Biochemist: The target is a DUF1573 domain-containing protein from bacteria, and the binder is a nanobody. Both chains are numbered sequentially from their first residue.

Target sequence: MKLNLTILAFCFLGFGLNAQKNIESNGIKISTKQINCNIPAQGYESDLIQLTIENQSNTVKTVTYSFELYYDGECATCGHEEYTYTQILQPKEVLVGECLDRTHFGLTIFHHMPAHLTKTTLTDFNIKNVVVK
Starting nanobody: QVQLVESGGGLVQAGGSLRLSCVVSGSKFSHSIMGWYRQAPGKQRELVAAISSDGDTYYVDSVKGRFTISKDNAKKTVYLQMNSLKPEDTADYFCNLFRYPPNPRMVWGQGTQVTVSS

Backbone model:
């Protein structure tokens, strides 16, 4: 065997999504990261983009923002429905998106599931129109 | 509010057939995955079949060729046709909706019992 080309098998599987974003505005910090949500007792298996929203100030803040989401290169949020969310945060409060919907909408974004459930995957996302009052 | 109501379970002899139905209210079918899961006593809930928003279907190996998942968008209903039933198919069967834009929401029905006697 004169060539080690077989060792150069590309381990890179299309890693196009940047799941980590940071936005700071008027005492509010919004950060994102990918989380794995594997809850076998409920038959739940998914990767999500988790939002963490922190009020870094000593006053109550109201933050409004919109999602722009692309699945398989196609905008799923454009056109028919505005995906705009408002959160009210007490001084120093931190809101963290959870694997299952609880009390706050707009703190998680579906990324992907195992291919046997769906081949659909999030290919890009933007958090836009951030207004802090 | 999203609600899922299953029906069609019951007692059936091995080799028989049942058709489960799951009626969905309060949700769109676009950008969703509908599924049937089952849970036998003492076991974890397991996926049986799923149908994606694109119409792709998935089956666990133990039911492949015997079970068929389908949907009727006009009736907002998901079906599981179960043929050639075996005692090992005995379980509570749960309909599931996973809707993903913007936040993932996983909604369960209350289940319907299937009992396959030998």
């Amino acid at each position: 065997m004169k060539l080690n080309l077989t060792i150069l098998a590309f381990c890179f599987l299309g890693f196009g999504l940047n799941a980590q974003k940071n936005i700071e505005s008027n005492g509010i910090k919004i950060s994102t990261k990918q989380i794995n949500c594997n809850i076998p007792a409920q038959g739940y298996e998914s990767d999500l983009i988790q939002l963490t929203i922190e009020n870094q100030s000593n006053t109550v803040k109201t933050v409004t923002y919109s999602f722009e989401l692309y699945y398989d290169g196609e905008c799923a949020t454009c056109g028919h429905e505005e995906y705009t969310y408002t959160q009210i945060l007490q001084p120093k409060e931190v809101l963290v998106g959870e694997c299952l919907d609880r009390t706050h909408f707009g703190l998680t974004i579906f990324h992907h599931m195992p291919a046997h459930l769906t081949k659909t995957t999030l290919t890009d996302f933007n958090i836009k129109n951030v207004v802090v009052k | 509010q999203v609600q899922l109501v299953e029906s069609g379970g019951g007692l059936v002899q091995a080799g028989g057939s049942l058709r489960l139905s799951c009626v969905v209210s309060g949700s769109k079918f676009s950008h969703s995955i509908m599924g049937w899961y089952r849970q036998a006593p003492g076991k974890q809930r397991e996926l049986v079949a799923a149908i994606s928003s694109d119409g792709d279907t998935y089956y666990v190996d133990s039911v492949k060729g015997r079970f068929t998942i389908s949907k009727d968008n006009a009736k907002k209903t998901v079906y599981l046709q179960m043929n050639s039933l075996k005692p090992e198919d005995t379980a509570d069967y749960f309909c599931n909706l996973f809707r993903y834009p913007p936040n993932p929401r996983m909604v369960w029905g209350q289940g319907t019992q299937v009992t396959v006697s030998s």

The structures here, and every change in binding, are what a computational model predicts; none of it was observed in an experiment. The first trial is P104I, in CDR3. P104 touches the target's L48, T108 and F110. Following P104I, how does the binder compare with the starting design in its predicted binding?

Structural biologist: It is predicted to bind comparably, so the starting design stays the working design. I104 keeps F110 but trades L48 and T108 for Y44 and M113, while H31 loses A76 and F98 loses F110. One greasy contact set probably stands in for another, with no net gain.

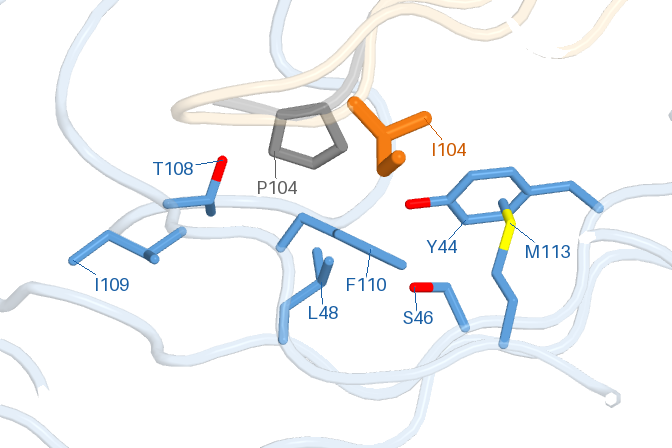
Close-up of P104I, with the old side chain in gray, the new one in orange and the target's residues, including Y44, L48, T108, F110 and M113, in blue. In every panel, a dashed line is a polar contact in that particular model; some don't hold up in repeat predictions, and the text doesn't count them.

Biochemist: Next is Y58W in CDR2, where Y58 rests against the target's H116. Would Y58W disrupt the predicted binding?

Structural biologist: No, predicted binding looks undisturbed, and Y58 stays in the working design. W58 still packs against H116, though H31 loses A76 and P102 loses F67. A larger aromatic ring seems to do much the same job here as the original one.

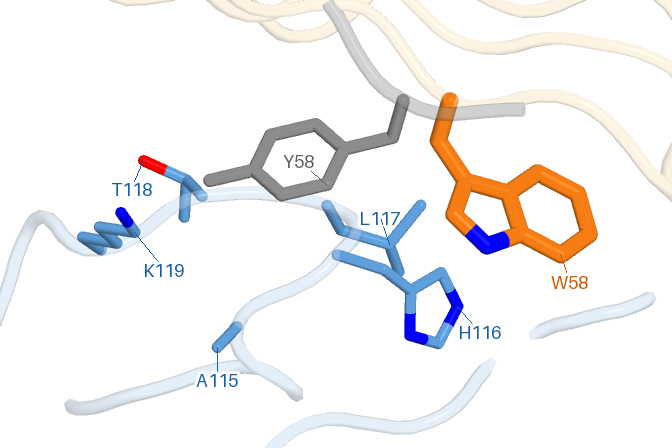
Close-up of Y58W, with the target's H116, L117 and T118 among the residues drawn.

Biochemist: Back to position 104, with P104V. The proline still has L48, T108 and F110 as its neighbors on the target. Would P104V strengthen how the binder is predicted to grip?

Structural biologist: No, predicted binding stays roughly where it was, and P104 is kept. V104 touches Y44, F110 and M113, just as isoleucine does. Elsewhere, D56 gains a salt bridge with the target's K119 and N103 gains contacts with L48 and T108, but H31, F98 and P102 each lose one. These gains and losses may roughly cancel.

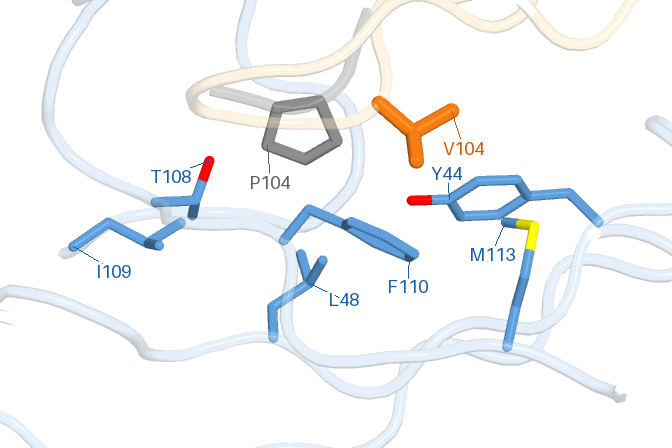
Close-up of P104V, with the target's Y44, L48, T108, F110 and M113 drawn.

Biochemist: Now Y100G, in the middle of CDR3. Y100 lies against the target's Y71, F110 and T120. Can you tell me whether Y100G improves or worsens predicted binding?

Structural biologist: It worsens it, so Y100 stays. The model no longer settles on a trustworthy placement for the binder, so there are no new contacts to read. Glycine has no side chain to fill the space the tyrosine occupied, which is the likely reason.

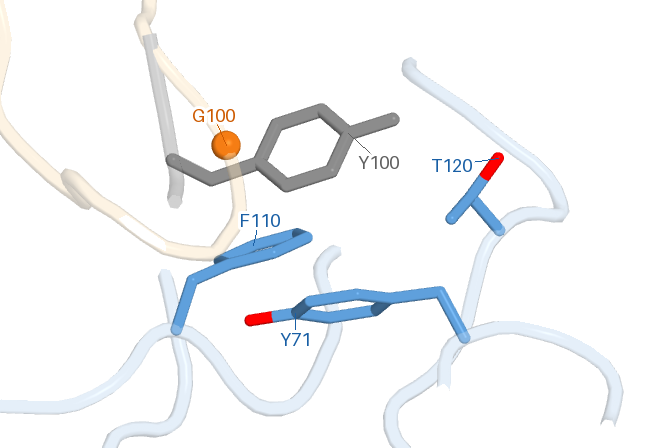
Close-up of Y100G, laid onto the earlier design's pose, with the target's Y71, F110 and T120 drawn.

Biochemist: Y100K restores a long side chain at that spot, facing the same Y71, F110 and T120. Is it something I'd regret ordering, going by predicted binding?

Structural biologist: Probably; predicted binding gets worse, and the working design is unchanged. Again the binder's placement can't be trusted. Lysine has length, but it brings a positive charge to a site lined by two aromatic residues and offers no ring of its own, which plausibly suits it poorly.

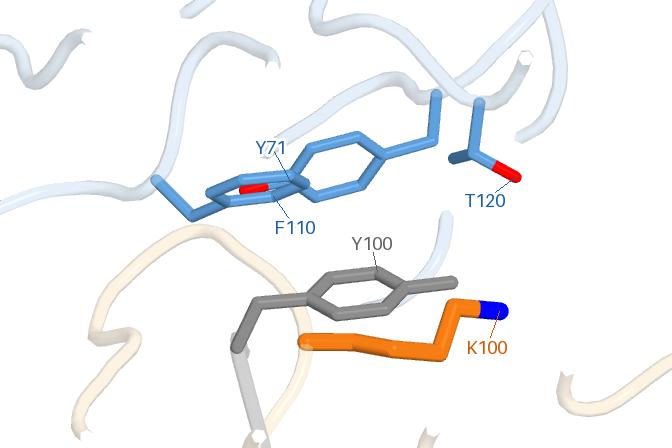
Close-up of Y100K, laid onto the earlier design's pose, with the target's Y71, F110 and T120 drawn.

Biochemist: Then Y100I, which is greasy and uncharged, replacing the same tyrosine and its contacts with Y71, F110 and T120. Does it weaken or strengthen the predicted grip?

Structural biologist: It weakens it, and Y100 is kept once more. This variant has no reliable placement either. Since glycine, lysine and isoleucine all fall short, neither length nor greasiness alone seems to be enough; the inference is that the aromatic ring matters.

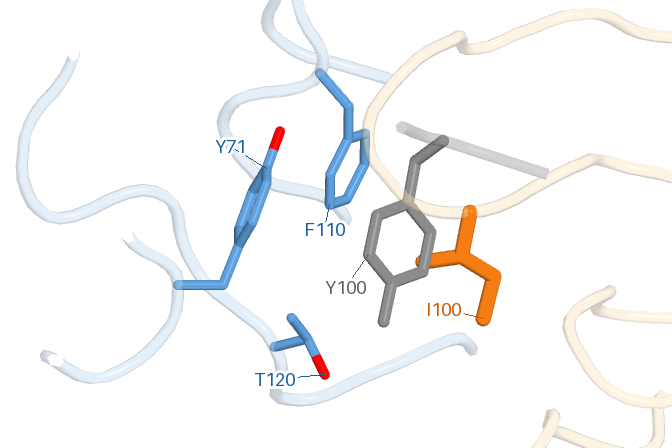
Close-up of Y100I, with the target's Y71, F110 and T120 drawn.

Biochemist: Two positions along in CDR3 is P102V. P102 sits among the target's F67, Y83 and Y85. Following P102V, how does the binder compare with the working design in predicted binding?

Structural biologist: It is predicted to bind far better, so V102 is carried forward. V102 touches the same three residues as the proline did. What changes is next door: P101 now packs against the target's L69 and Y71, and its backbone hydrogen-bonds with the backbone of F110. The benefit may therefore come largely through that neighbor.

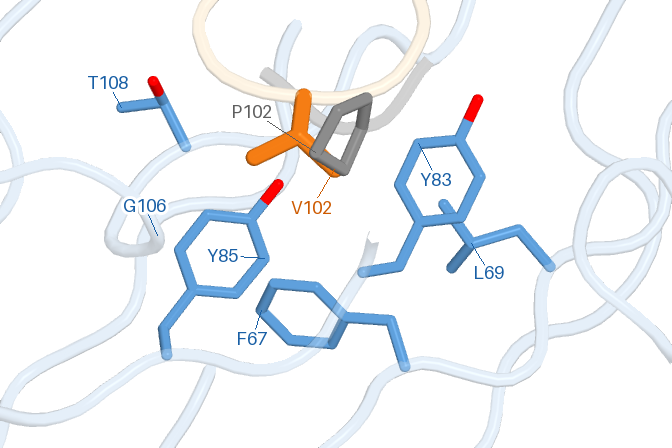
Close-up of P102V, with the target's F67, L69, Y83 and Y85 among the residues drawn.

Biochemist: On that new working design, the next trial is N103A, also in CDR3. The N103 side chain hydrogen-bonds to the backbone of the target's D101, H104 and G106 and packs against F105, while its own backbone pairs with that of T108. Would N103A disrupt the predicted binding?

Structural biologist: Yes, predicted binding is disrupted, and N103 stays. A103 keeps only the backbone pairing with T108. Alanine's small, nonpolar side chain can't make the hydrogen bonds that asparagine's does, and their loss likely accounts for the drop.

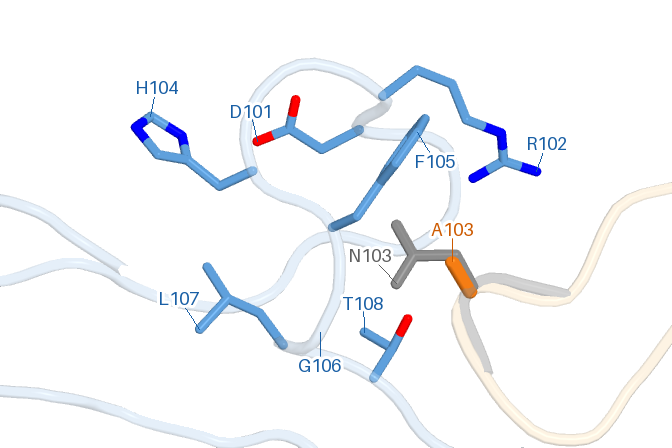
Close-up of N103A, with the target's D101, H104, F105, G106 and T108 among the residues drawn.

Biochemist: Over to CDR2 again for Y58H. Y58 still leans on the target's H116. Would Y58H strengthen the predicted grip?

Structural biologist: No, predicted binding stays about where it was, and Y58 is retained. H58 packs on both H116 and L117, and its side chain hydrogen-bonds to the backbone of H116. Those extra contacts don't translate into a predicted gain, and nothing in them explains why.

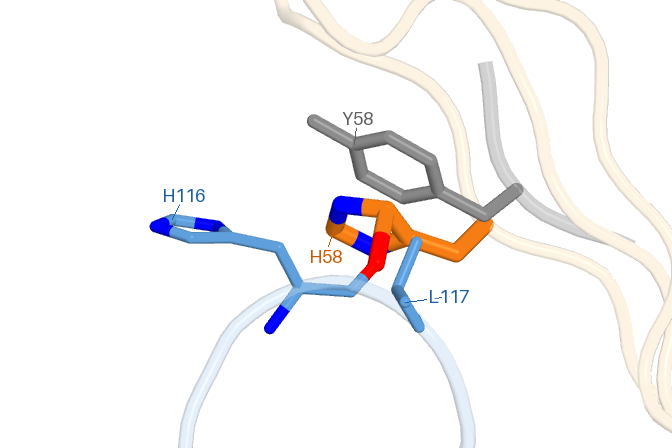
Close-up of Y58H, with the target's H116 and L117 drawn.

Biochemist: S52Y is in CDR2 too. S52 is only just within reach of the target's T118 and T120. Can you tell me whether S52Y improves or worsens predicted binding?

Structural biologist: It improves it, so Y52 joins V102 in the working design. Y52 packs against L117 and K119, and its side chain hydrogen-bonds to the backbone of both. D54 and D56 also form salt bridges with K119, though I33 loses T118. A large side chain that is both aromatic and polar probably reaches a stretch that serine is too small to use.

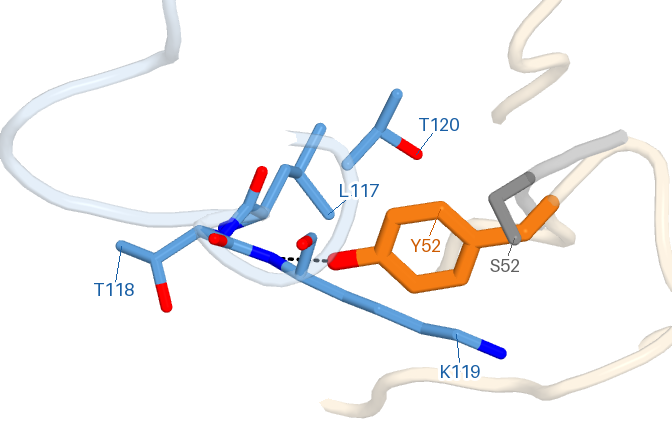
Close-up of S52Y, with the target's L117, T118, K119 and T120 drawn.

Biochemist: Now P101L in CDR3. P101 packs against the target's L69, Y71 and Y83, and its backbone pairs with that of F110. Is P101L something I'd regret ordering, on predicted binding?

Structural biologist: Not really; predicted binding is essentially unchanged, so P101 stays. L101 keeps Y71, Y83 and the backbone pairing but loses L69, and V102 loses Y83. Leucine is also greasy, which may be why it is tolerated.

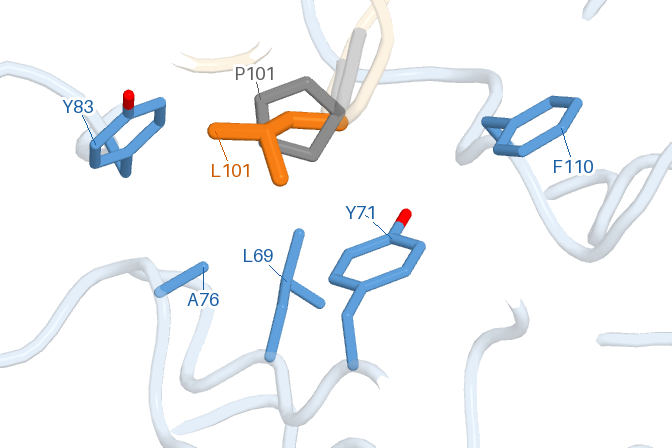
Close-up of P101L, with the target's L69, Y71, Y83 and F110 among the residues drawn.

Biochemist: R105I comes next, near the end of CDR3. In the working design, R105 lies against the target's R102, so two positive charges sit close together. Does R105I weaken or strengthen the predicted grip?

Structural biologist: It strengthens it, and I105 is carried forward with V102 and Y52. I105 scarcely makes contact with R102, so the gain is unlikely to come from new packing. Relief from the like-charge repulsion is the more plausible reason.

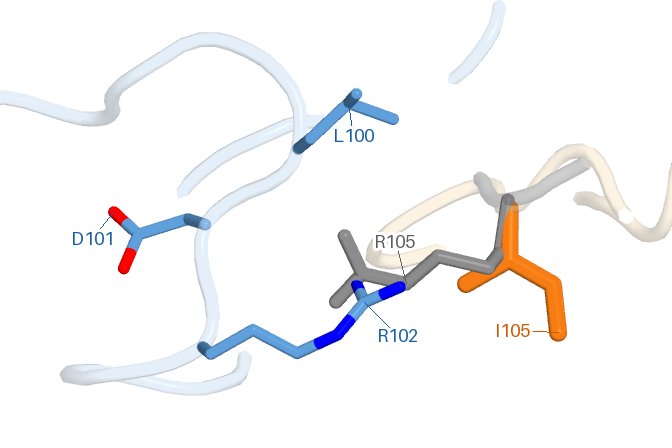
Close-up of R105I, with the target's L100, D101 and R102 drawn.

Biochemist: P101F returns to a familiar position, where the proline still has L69, Y71, Y83 and the backbone pairing with F110. Following P101F, how does the binder compare with the working design in predicted binding?

Structural biologist: It is predicted to bind far worse, so P101 is kept. F101 holds Y71, Y83 and the backbone pairing, and picks up A76 while losing L69. H31 loses A76, and A50 loses L117. The bulkier ring may crowd its surroundings, though the contacts alone hardly account for so large a fall.

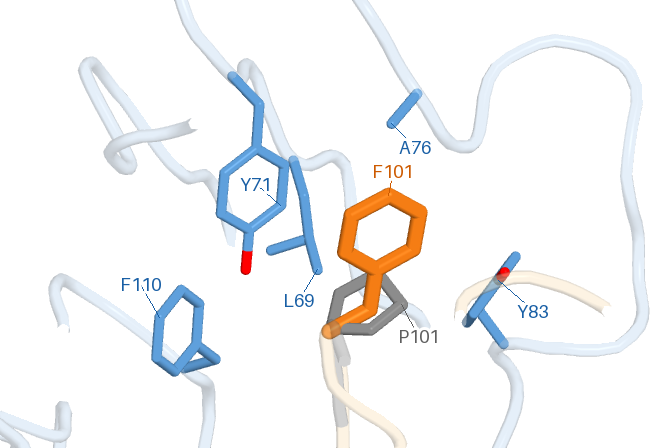
Close-up of P101F, with the target's L69, Y71, A76, Y83 and F110 drawn.

Biochemist: V102P puts the starting residue back at 102. V102 packs against the target's F67, Y83 and Y85. Would V102P disrupt the predicted binding?

Structural biologist: Yes, it is predicted to be badly disrupted, and V102 stays. The model finds no placement worth trusting, so the contacts can't supply a reason. The result does agree with the earlier trial in the opposite direction: valine is strongly favored over proline here.

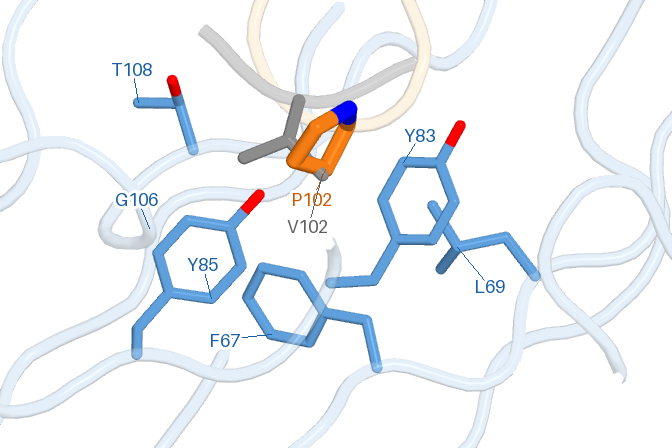
Close-up of V102P, with the target's F67, L69, Y83 and Y85 among the residues drawn.

Biochemist: And P101I, with the proline's contacts as before: L69, Y71, Y83 and the backbone pairing with F110. Would P101I strengthen the predicted grip?

Structural biologist: No, it weakens it greatly, and P101 remains. I101 itself keeps every one of those contacts. The losses are elsewhere: A50 and Y58 each lose L117, and V102 loses Y83. Those are modest beside the size of the drop, and since leucine is tolerated, greasiness can't be the whole story. The cause stays open.

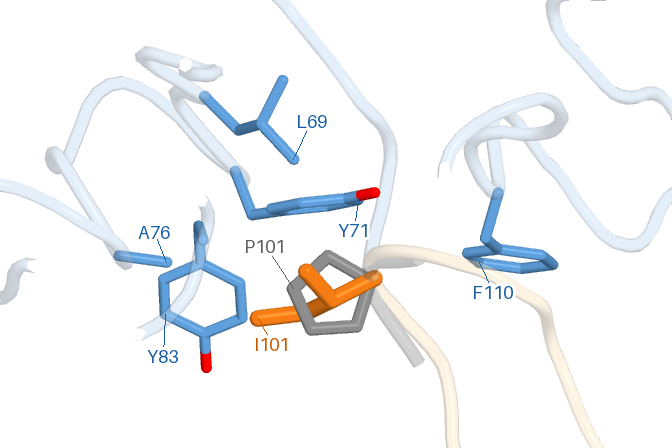
Close-up of P101I, with the target's L69, Y71, Y83 and F110 among the residues drawn.

Biochemist: So which design is the overall best?

Structural biologist: The one carrying P102V, S52Y and R105I, which is predicted to bind far better than the starting design.

Final nanobody: QVQLVESGGGLVQAGGSLRLSCVVSGSKFSHSIMGWYRQAPGKQRELVAAIYSDGDTYYVDSVKGRFTISKDNAKKTVYLQMNSLKPEDTADYFCNLFRYPVNPIMVWGQGTQVTVSS

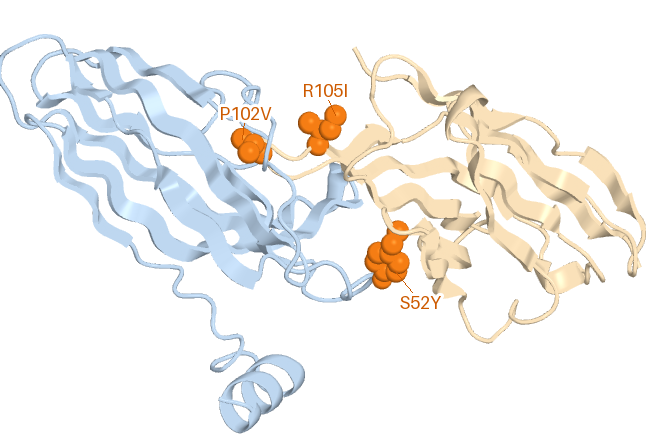
The whole final complex, with the target in pale blue, the binder in pale orange and the side chains that differ from the start shown as orange spheres.

Biochemist: What does this target want from a binder, then?

Structural biologist: The predictions favor a CDR3 that does most of the work against a largely greasy, aromatic surface. Position 100 wants tyrosine, set against Y71, F110 and T120; glycine, lysine and isoleucine all fail there. Position 102 wants valine among F67, Y83 and Y85, and proline is best avoided. Position 101 favors proline, with leucine about as good, but phenylalanine and isoleucine are to be avoided. Position 103 needs asparagine's polar side chain to hold the target's backbone around D101 to G106. Position 104 is forgiving: proline, valine and isoleucine come out alike.

Biochemist: And away from that core?

Structural biologist: At 105, the predictions favor an uncharged residue over a positive one facing R102. In CDR2, a tyrosine at 52 reaches L117 and K119, and D54 and D56 offer negative charges to K119, though neither aspartate was itself varied. Position 58 accepts tyrosine, tryptophan or histidine. F98 and M106 also pack on the target, around Y44, but they were never varied, so how much they matter remains untested. The broader lesson is that keeping the contacts doesn't guarantee keeping the predicted binding, as P101I shows.